Designing a minibinder against a bacterial DUF86 domain-containing protein

Target sequence: MSKDLLYLTSIGEALERITLYTMEGRAAFLASTLLQDGVIRNLIVIGEAVKNLSADLRESETTTPWKSIAGMRDVLIHDYLRVNLEQVWETVARDLPPLGLTVRSLIERQRND

Starting binder sequence: SEKQREKNVKFVLKYLKKLKKKIKKLKKKIEDGEGDLEELEAELEDAEETFEMLKYLAQPFIFRVKNPELIKKLKAALKPVQ

Folding the sequences together gives this model.
């Protein structure tokens, strides 16, 4: 199993957990520190996994903002107590969903190669 | 494990069905003029935002679950409310 496939699978697993933690909506997320912490932890996992993807793989998918996704980890770790939860929700609701389709496509491509 | 992945998909399916029913009910109440319009429209906007988010965010479940019946159900559940 390639290293890229391992990291893509980790991203997919993190997206699954984020789905479970956010599916009750914005109000439930903003009202629960448990859901908030679960989402933030998995965003960190996603950013770390993206940092470890090969340059070849990232270059093959130029429409994905890999650098921004990887940088998200650094912000969440270094500034945890100042984290803007509304911005976290916007990241999950607006920016993260296209990554789910991209990760699915890349995993299928890696398995066939 | 595969048992845990199937359990998670079934949980998401149950919630998606509830969410779609909620959207239908809210649209009908607004159409019929029943209740507080401002509250109903806010609830509908929240429910539709959540569904639009889930439509794509839940895509990884499709490739990680092996049970073809659950895959079929999930794909159907992710189609928009008419």
């Amino acid at each position: 199993m390639s290293k890229d496939l391992l990291y893509l699978t980790s991203i997919g697993e993190a997206l699954e957990r984020i789905t479970l933690y956010t599916m009750e909506g914005r109000a439930a997320f903003l009202a629960s520190t448990l859901l908030q912490d679960g989402v933030i932890r998995n965003l960190i996992v996603i950013g770390e996994a993206v940092k470890n993807l090969s340059a070849d793989l990232r270059e093959s998918e130029t429409t994905t903002p890999w650098k921004s996704i990887a940088g998200m980890r650094d912000v969440l770790i270094h500034d945890y107590l100042r984290v803007n939860l509304e911005q976290v929700w916007e990241t999950v609701a607006r920016d993260l969903p296209p990554l789910g389709l991209t990760v699915r496509s890349l995993i299928e491509r890696q398995r066939n190669d | 494990s595969e048992k845990q992945r199937e359990k998670n998909v079934k949980f998401v399916l149950k919630y998606l069905k509830k969410l779609k029913k909620k959207i239908k009910k809210l649209k009908k109440k607004i159409e019929d003029g029943e209740g507080d319009l401002e509250e109903l429209e806010a609830e509908l906007e929240d429910a539709e935002e959540t569904f639009e988010m889930l439509k794509y965010l839940a895509q990884p479940f499709i490739f990680r679950v092996k049970n073809p019946e659950l895959i079929k159900k999930l794909k159907a559940a992710l189609k928009p409310v008419q």

All structures and effects on binding described here are computed estimates, and none has been tested by experiment.

1. Each variant is compared with the template, the best design so far, which at first is the starting binder. L57F changes a leucine in binder helix 2 that rests against target T19 and L96 and hydrogen bonds to T19 through its backbone. The predicted effect is reduced target engagement, so the template stays. No reliable bound arrangement emerges, but a plausible reading is that the rigid ring is too bulky for this space.

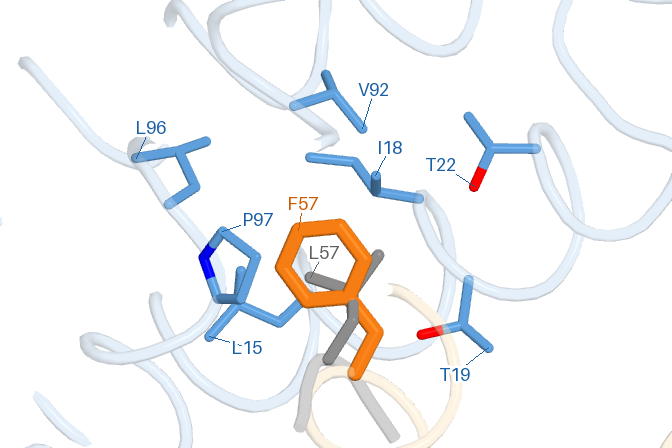
L57F near target T19 and L96, with the old side chain in gray, the new one in orange and target residues in blue. These views use one predicted model apiece and draw its polar contacts as dashes; only those that persist from model to model count as bonds in the text.

2. N8Q/F61L lengthens an amide in binder helix 1 that touches target L20, and replaces a helix 2 ring lying against target E16, T19 and L20. Our calculations indicate that the pair disfavors complex formation, and neither mutation is kept. The binder's placement is uncertain, and the loss cannot be assigned to either change alone.

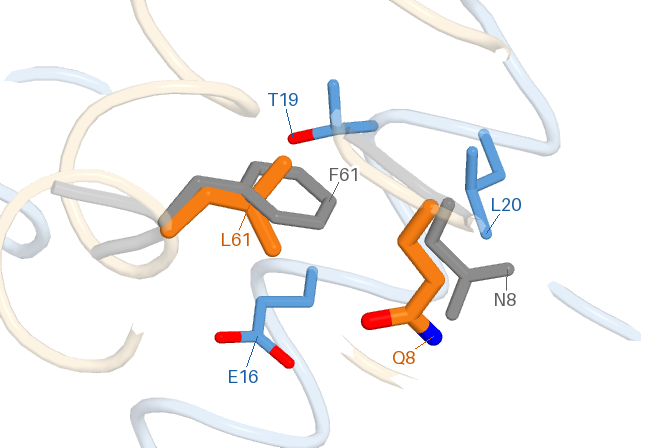
N8Q/F61L overlaid on the template's pose, beside target E16, T19 and L20.

3. F61V puts a small, branched side chain in place of the same ring, which covers target E16, T19 and L20. In predicted binding, this variant underperforms the template and is set aside. Its contacts cannot be read with confidence, though valine may be too short to reach the target helix.

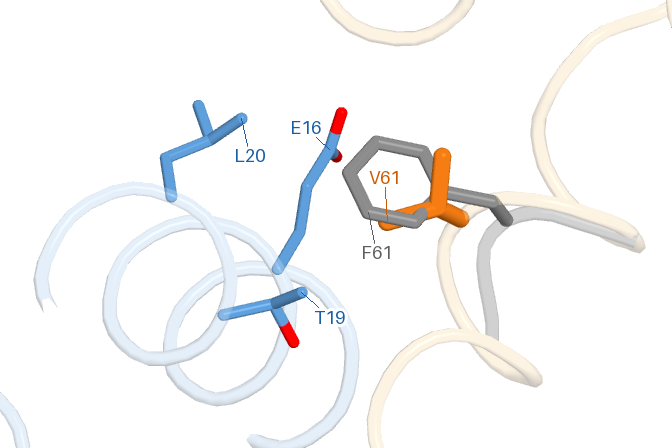
F61V with target E16, T19 and L20.

4. M53V shortens a methionine in binder helix 2 that nestles among target T22, W89, V92 and A93. Modeled engagement falls relative to the template, and methionine stays. The model does not settle on a complex. Valine probably lacks the reach for this largely nonpolar patch, and branching close to the backbone is also unfavorable in a helix.

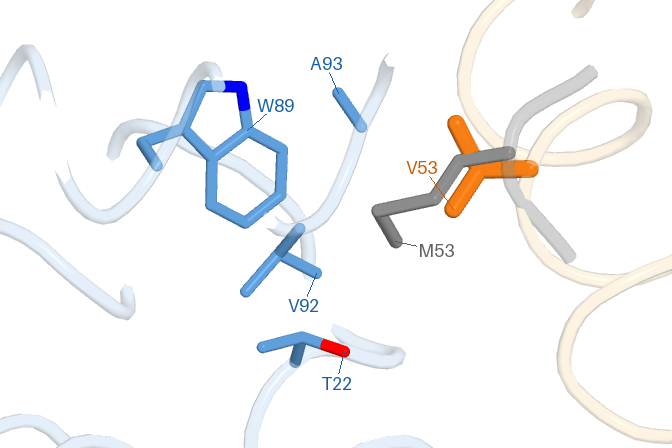
M53V with target T22, W89, V92 and A93.

5. F61K brings a positive charge to the position where phenylalanine meets target E16, T19 and L20. The calculations suggest that it disfavors complex formation, so it is dropped. Lysine could in principle pair with target E16, but no trustworthy structure shows this. Nonpolar contact may matter more here than an opposite charge.

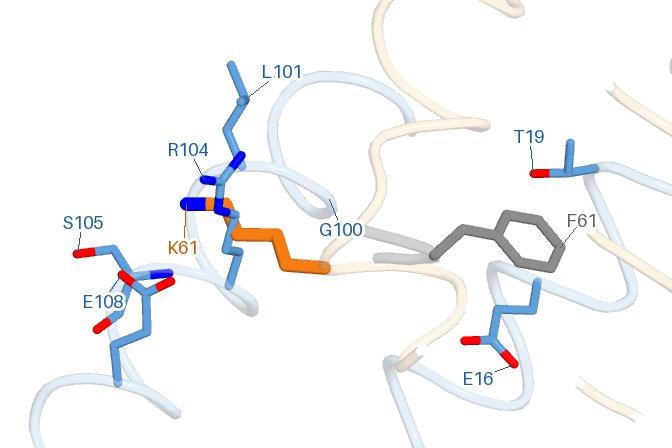
F61K overlaid on the template's pose, with target residues including E16, T19, L101 and R104.

6. M53Q offers a polar side chain of similar length in place of the methionine contacting target T22, W89, V92 and A93. Its binding is predicted to fall short of the template's, and it is not kept. The bound geometry is uncertain. Length alone seems insufficient, perhaps because an amide gives up water on burial and finds few hydrogen bond partners here.

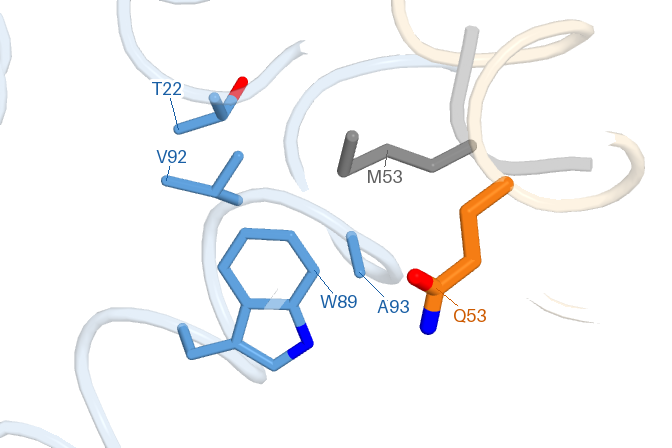
M53Q beside target T22, W89, V92 and A93.

7. L54N replaces a leucine in binder helix 2 that leans on target M23. Predicted engagement is reduced, leaving the template unchanged. There is no dependable complex to inspect, but asparagine likely sacrifices both hydrophobic contact and some helix stability.

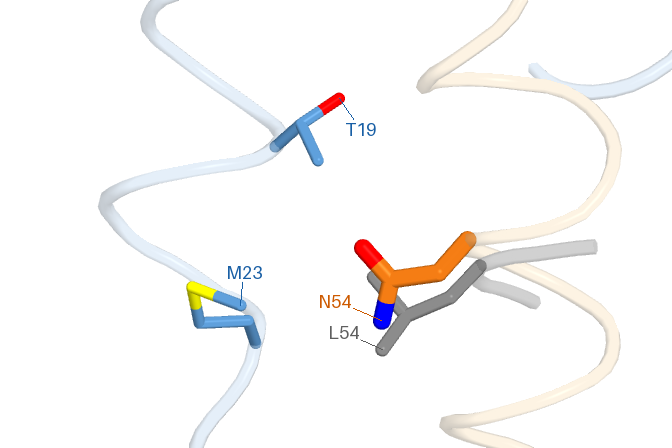
L54N with target T19 and M23.

8. A58N enlarges an alanine in binder helix 2 that only grazes target T19. Our calculations indicate that it disfavors complex formation, and alanine is retained. With the binder's position unresolved, we can only infer that asparagine crowds a tight space or supports the helix less well.

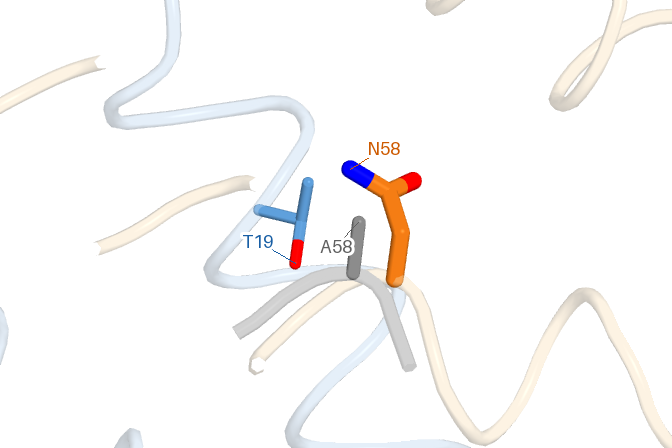
A58N next to target T19.

9. F11K exchanges a ring in binder helix 1, lying against target M23, for a flexible, charged side chain. The variant is predicted to outperform the template in binding and becomes the new template. K11 just brushes target M23, and binder F61 loses contact with target L20. These changes do not explain the gain, although lysine may suit a partly exposed position better.

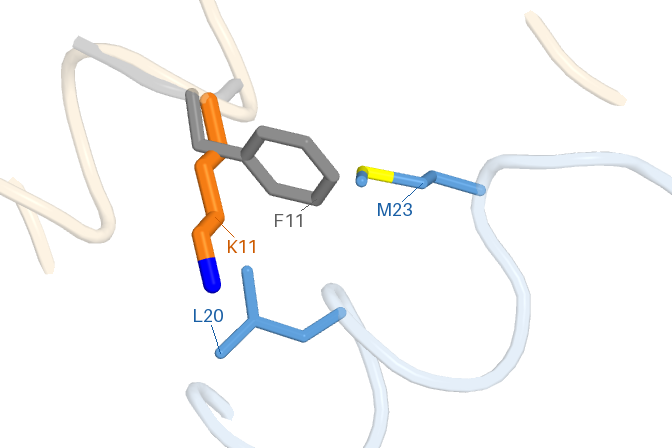
F11K with target L20 and M23.

10. M53H/F63L alters both the methionine set against target T22, W89, V92 and A93 and a binder helix 2 phenylalanine touching target R104 and I107. Computed engagement is greatly reduced, so the F11K template stands. No convincing complex is obtained. A polar ring at position 53 could fit poorly, in line with the earlier replacements there, but F63L may also contribute.

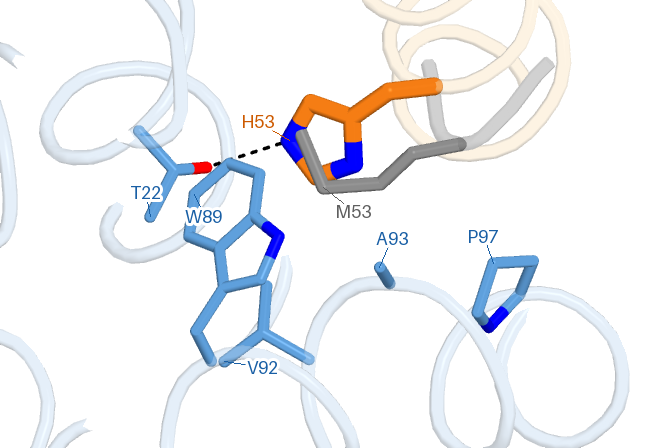
M53H with target T22, W89, V92, A93 and P97.

11. Q59I replaces a glutamine in binder helix 2 that contacts target L101 and hydrogen bonds to target R104. By our calculations it disfavors complex formation, and it is discarded. The new contacts are uncertain, but an isoleucine side chain cannot make that hydrogen bond, which is a likely cost.

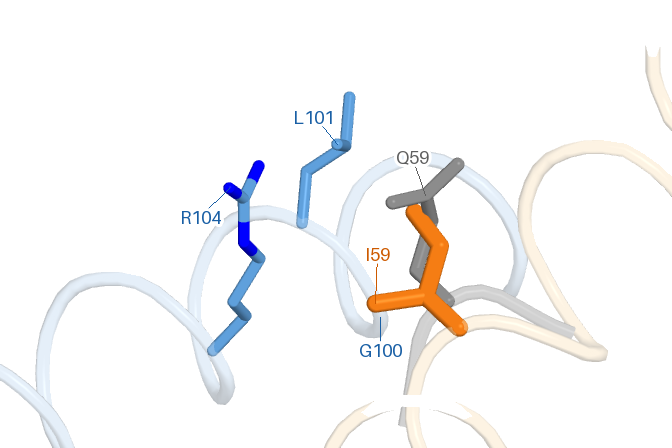
Q59I with target G100, L101 and R104.

12. L57V trims the leucine that, in this template, touches target I18, T19 and L96 and makes a backbone hydrogen bond to T19. The variant's predicted binding underperforms the template's by a wide margin, so leucine stays. The binder cannot be placed reliably. Since both a larger and a smaller residue fare worse, the site appears to select for shape as well as hydrophobicity.

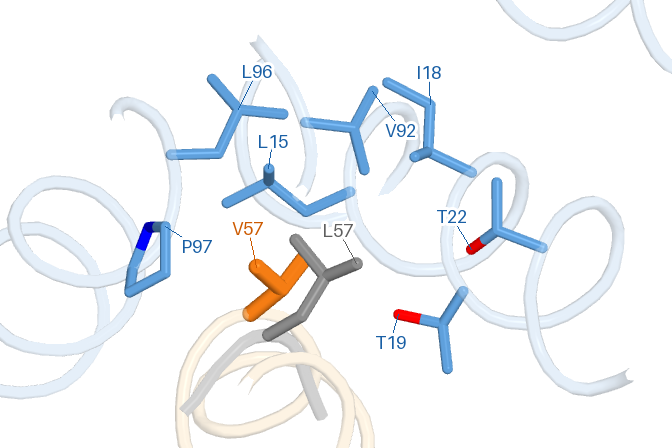
L57V among target residues including I18, T19 and L96.

13. F61I substitutes a branched aliphatic side chain for the ring now resting on target E16 and T19. Predicted engagement improves, and F11K/F61I becomes the template. I61 touches only target E16, while binder V12 gains contact with target T19 and L20, and binder P60 with target V103. Binder L57 loses its hydrogen bond to target T19, and binder E49 loses both a salt bridge to target R26 and an unfavorable approach to target E90. Isoleucine may let neighboring residues settle closer while offering more reach than valine, though valine was tried on a different template.

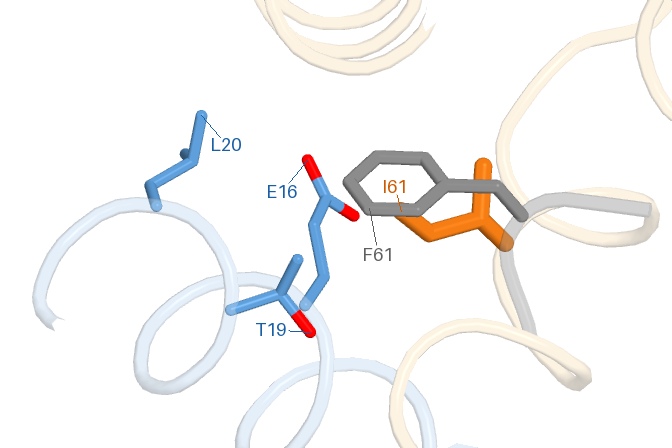
F61I beside target E16, T19 and L20.

14. F63S puts a small polar residue in place of a ring that now spans target R104, I107, E108 and R111. Our calculations indicate that it favors complex formation, and it joins the template. S63 still touches target I107 and E108, and its backbone hydrogen bonds to target R111. Hydrogen bonds also appear from binder N8 to target E16 and from binder Y15 to target E24, while some packing elsewhere is lost. A small polar group plausibly suits this highly charged stretch better than a bulky ring.

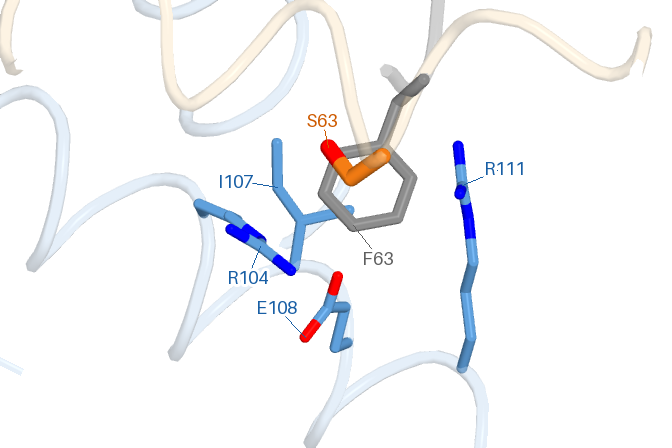
F63S with target R104, I107, E108 and R111.

15. R64A removes an arginine in binder helix 2 that forms salt bridges with target E13 and E16. The variant's expected binding parallels that of the template, which keeps R64. A64 makes no consistent contact, but binder R5 now pairs with the same glutamates. That substitute may explain why the loss costs so little.

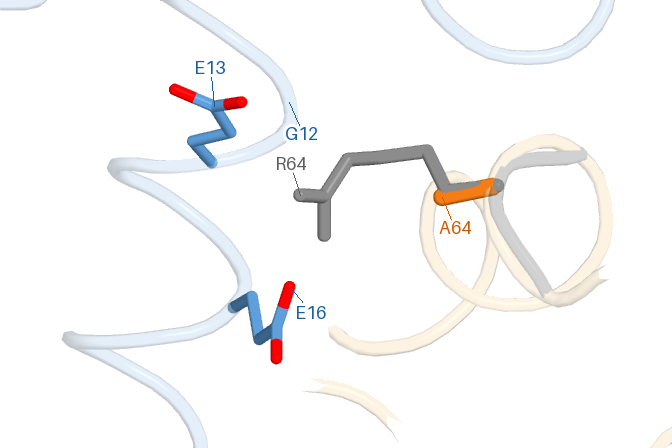
R64A with target G12, E13 and E16.

16. I62K replaces an isoleucine in binder helix 2 that lies along target R104. Modeled engagement drops sharply, and the mutation is rejected. K62 still touches target R104 but brings a positive charge close to it, so repulsion is the likely cause. An uncharged side chain can lie against arginine without this penalty.

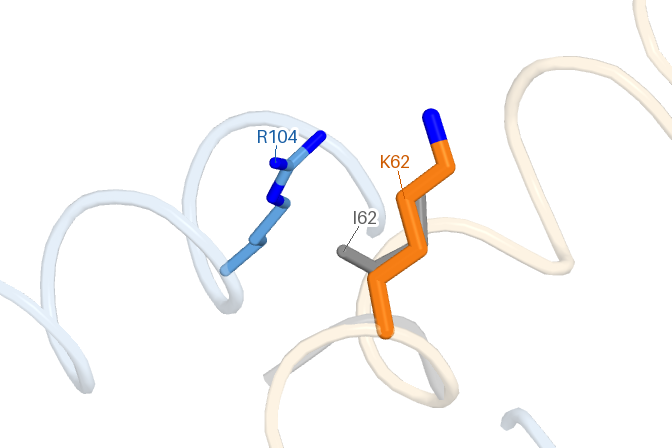
I62K next to target R104.

17. E49F replaces a glutamate in binder helix 2 that forms a salt bridge with target R94 and, in this template, again sits near the like-charged target E90. The calculations suggest that it disfavors complex formation, so glutamate stays. The binder docks differently, with F49 against target R41. Trading a charge pair for an exposed hydrophobic ring may encourage this alternative placement.

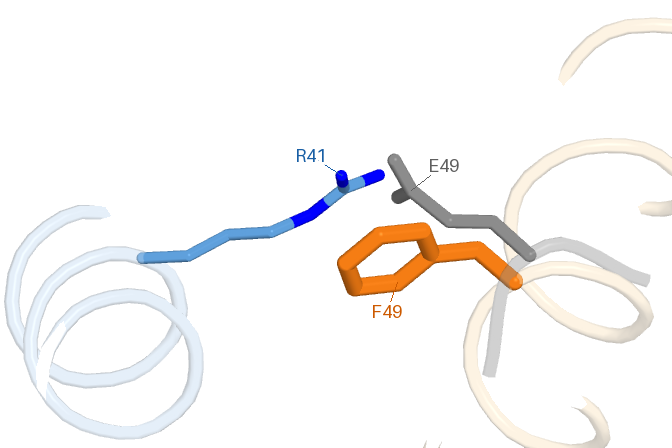
E49F near target R41, with the previous binder overlaid on the new pose.

18. P60T changes a proline in binder helix 2 tucked among target G12, L15, G100 and V103. This variant is predicted to bind far less well than the template and is not carried forward. T60 keeps the other contacts but loses target V103, and binder E49 loses its salt bridge to target R94, although binder L57 and I61 gain packing against target T19. Proline's compact, nonpolar ring probably fits the glycine-lined hollow better than a side chain bearing a hydroxyl.

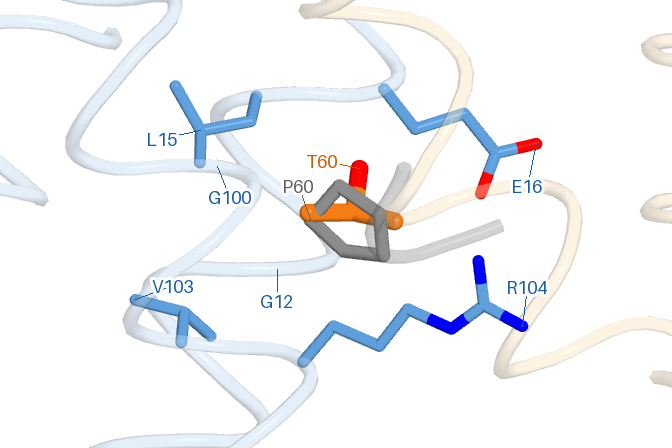
P60T among target residues including G12, L15, G100 and V103.

19. Y56L/I61M changes two residues in binder helix 2, a tyrosine resting on target P97 and L101 and the isoleucine touching target E16. Predicted engagement improves, and both mutations are kept. L56 contacts only target P97, M61 stays against target E16, and binder Q59 regains contact with target G100, while the hydrogen bond from binder Y15 to target E24 is lost. The helix may seat more comfortably, but the contacts offer no clear explanation and neither mutation can be credited alone.

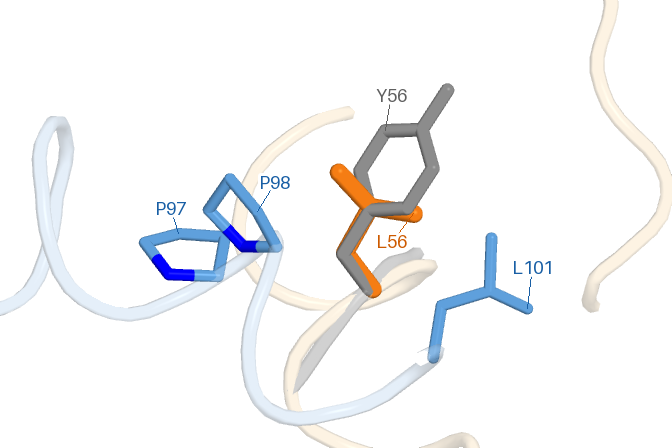
Y56L with target P97, P98 and L101.

The best design overall carries F11K/Y56L/F61M/F63S relative to the start. It is predicted to bind far better than the starting binder, and its interface is modeled with confidence.

Final binder sequence: SEKQREKNVKKVLKYLKKLKKKIKKLKKKIEDGEGDLEELEAELEDAEETFEMLKLLAQPMISRVKNPELIKKLKAALKPVQ

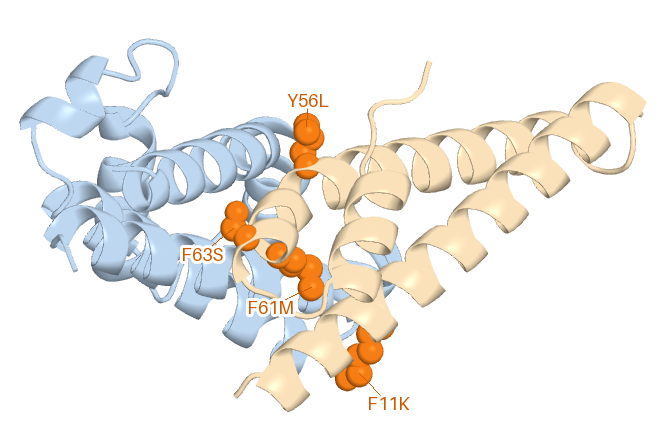
The whole final complex, with the target in pale blue, the binder in pale orange and side chains that differ from the start as orange spheres.

The predictions favor an interface carried by binder helix 2, with closely fitted nonpolar residues at its center. These are M53 against target T22, W89, V92 and A93; L54 against target T19 and M23; L57 against target L96 and P97; and P60 between target G12, L15, G100 and V103. Every replacement tried at these positions lowers predicted binding, and alanine is preferred to asparagine at neighboring position 58.

Near target R104, the models favor a hydrogen bonding glutamine at binder position 59 and an uncharged isoleucine at 62. Position 61 does well with isoleucine, or with methionine alongside L56, but being aliphatic is not enough: valine, and leucine paired with N8Q, fare worse on the starting binder. Toward the edges, lysine at 11, glutamate at 49 and serine at 63 are each preferred to phenylalanine, while binder R64 appears dispensable when R5 can take its place.

The changes to avoid, by these predictions, are shortening M53 or making it polar, putting asparagine at 54, resizing L57, trading P60 for threonine, and placing lysine at 61 or, especially, at 62 beside target R104.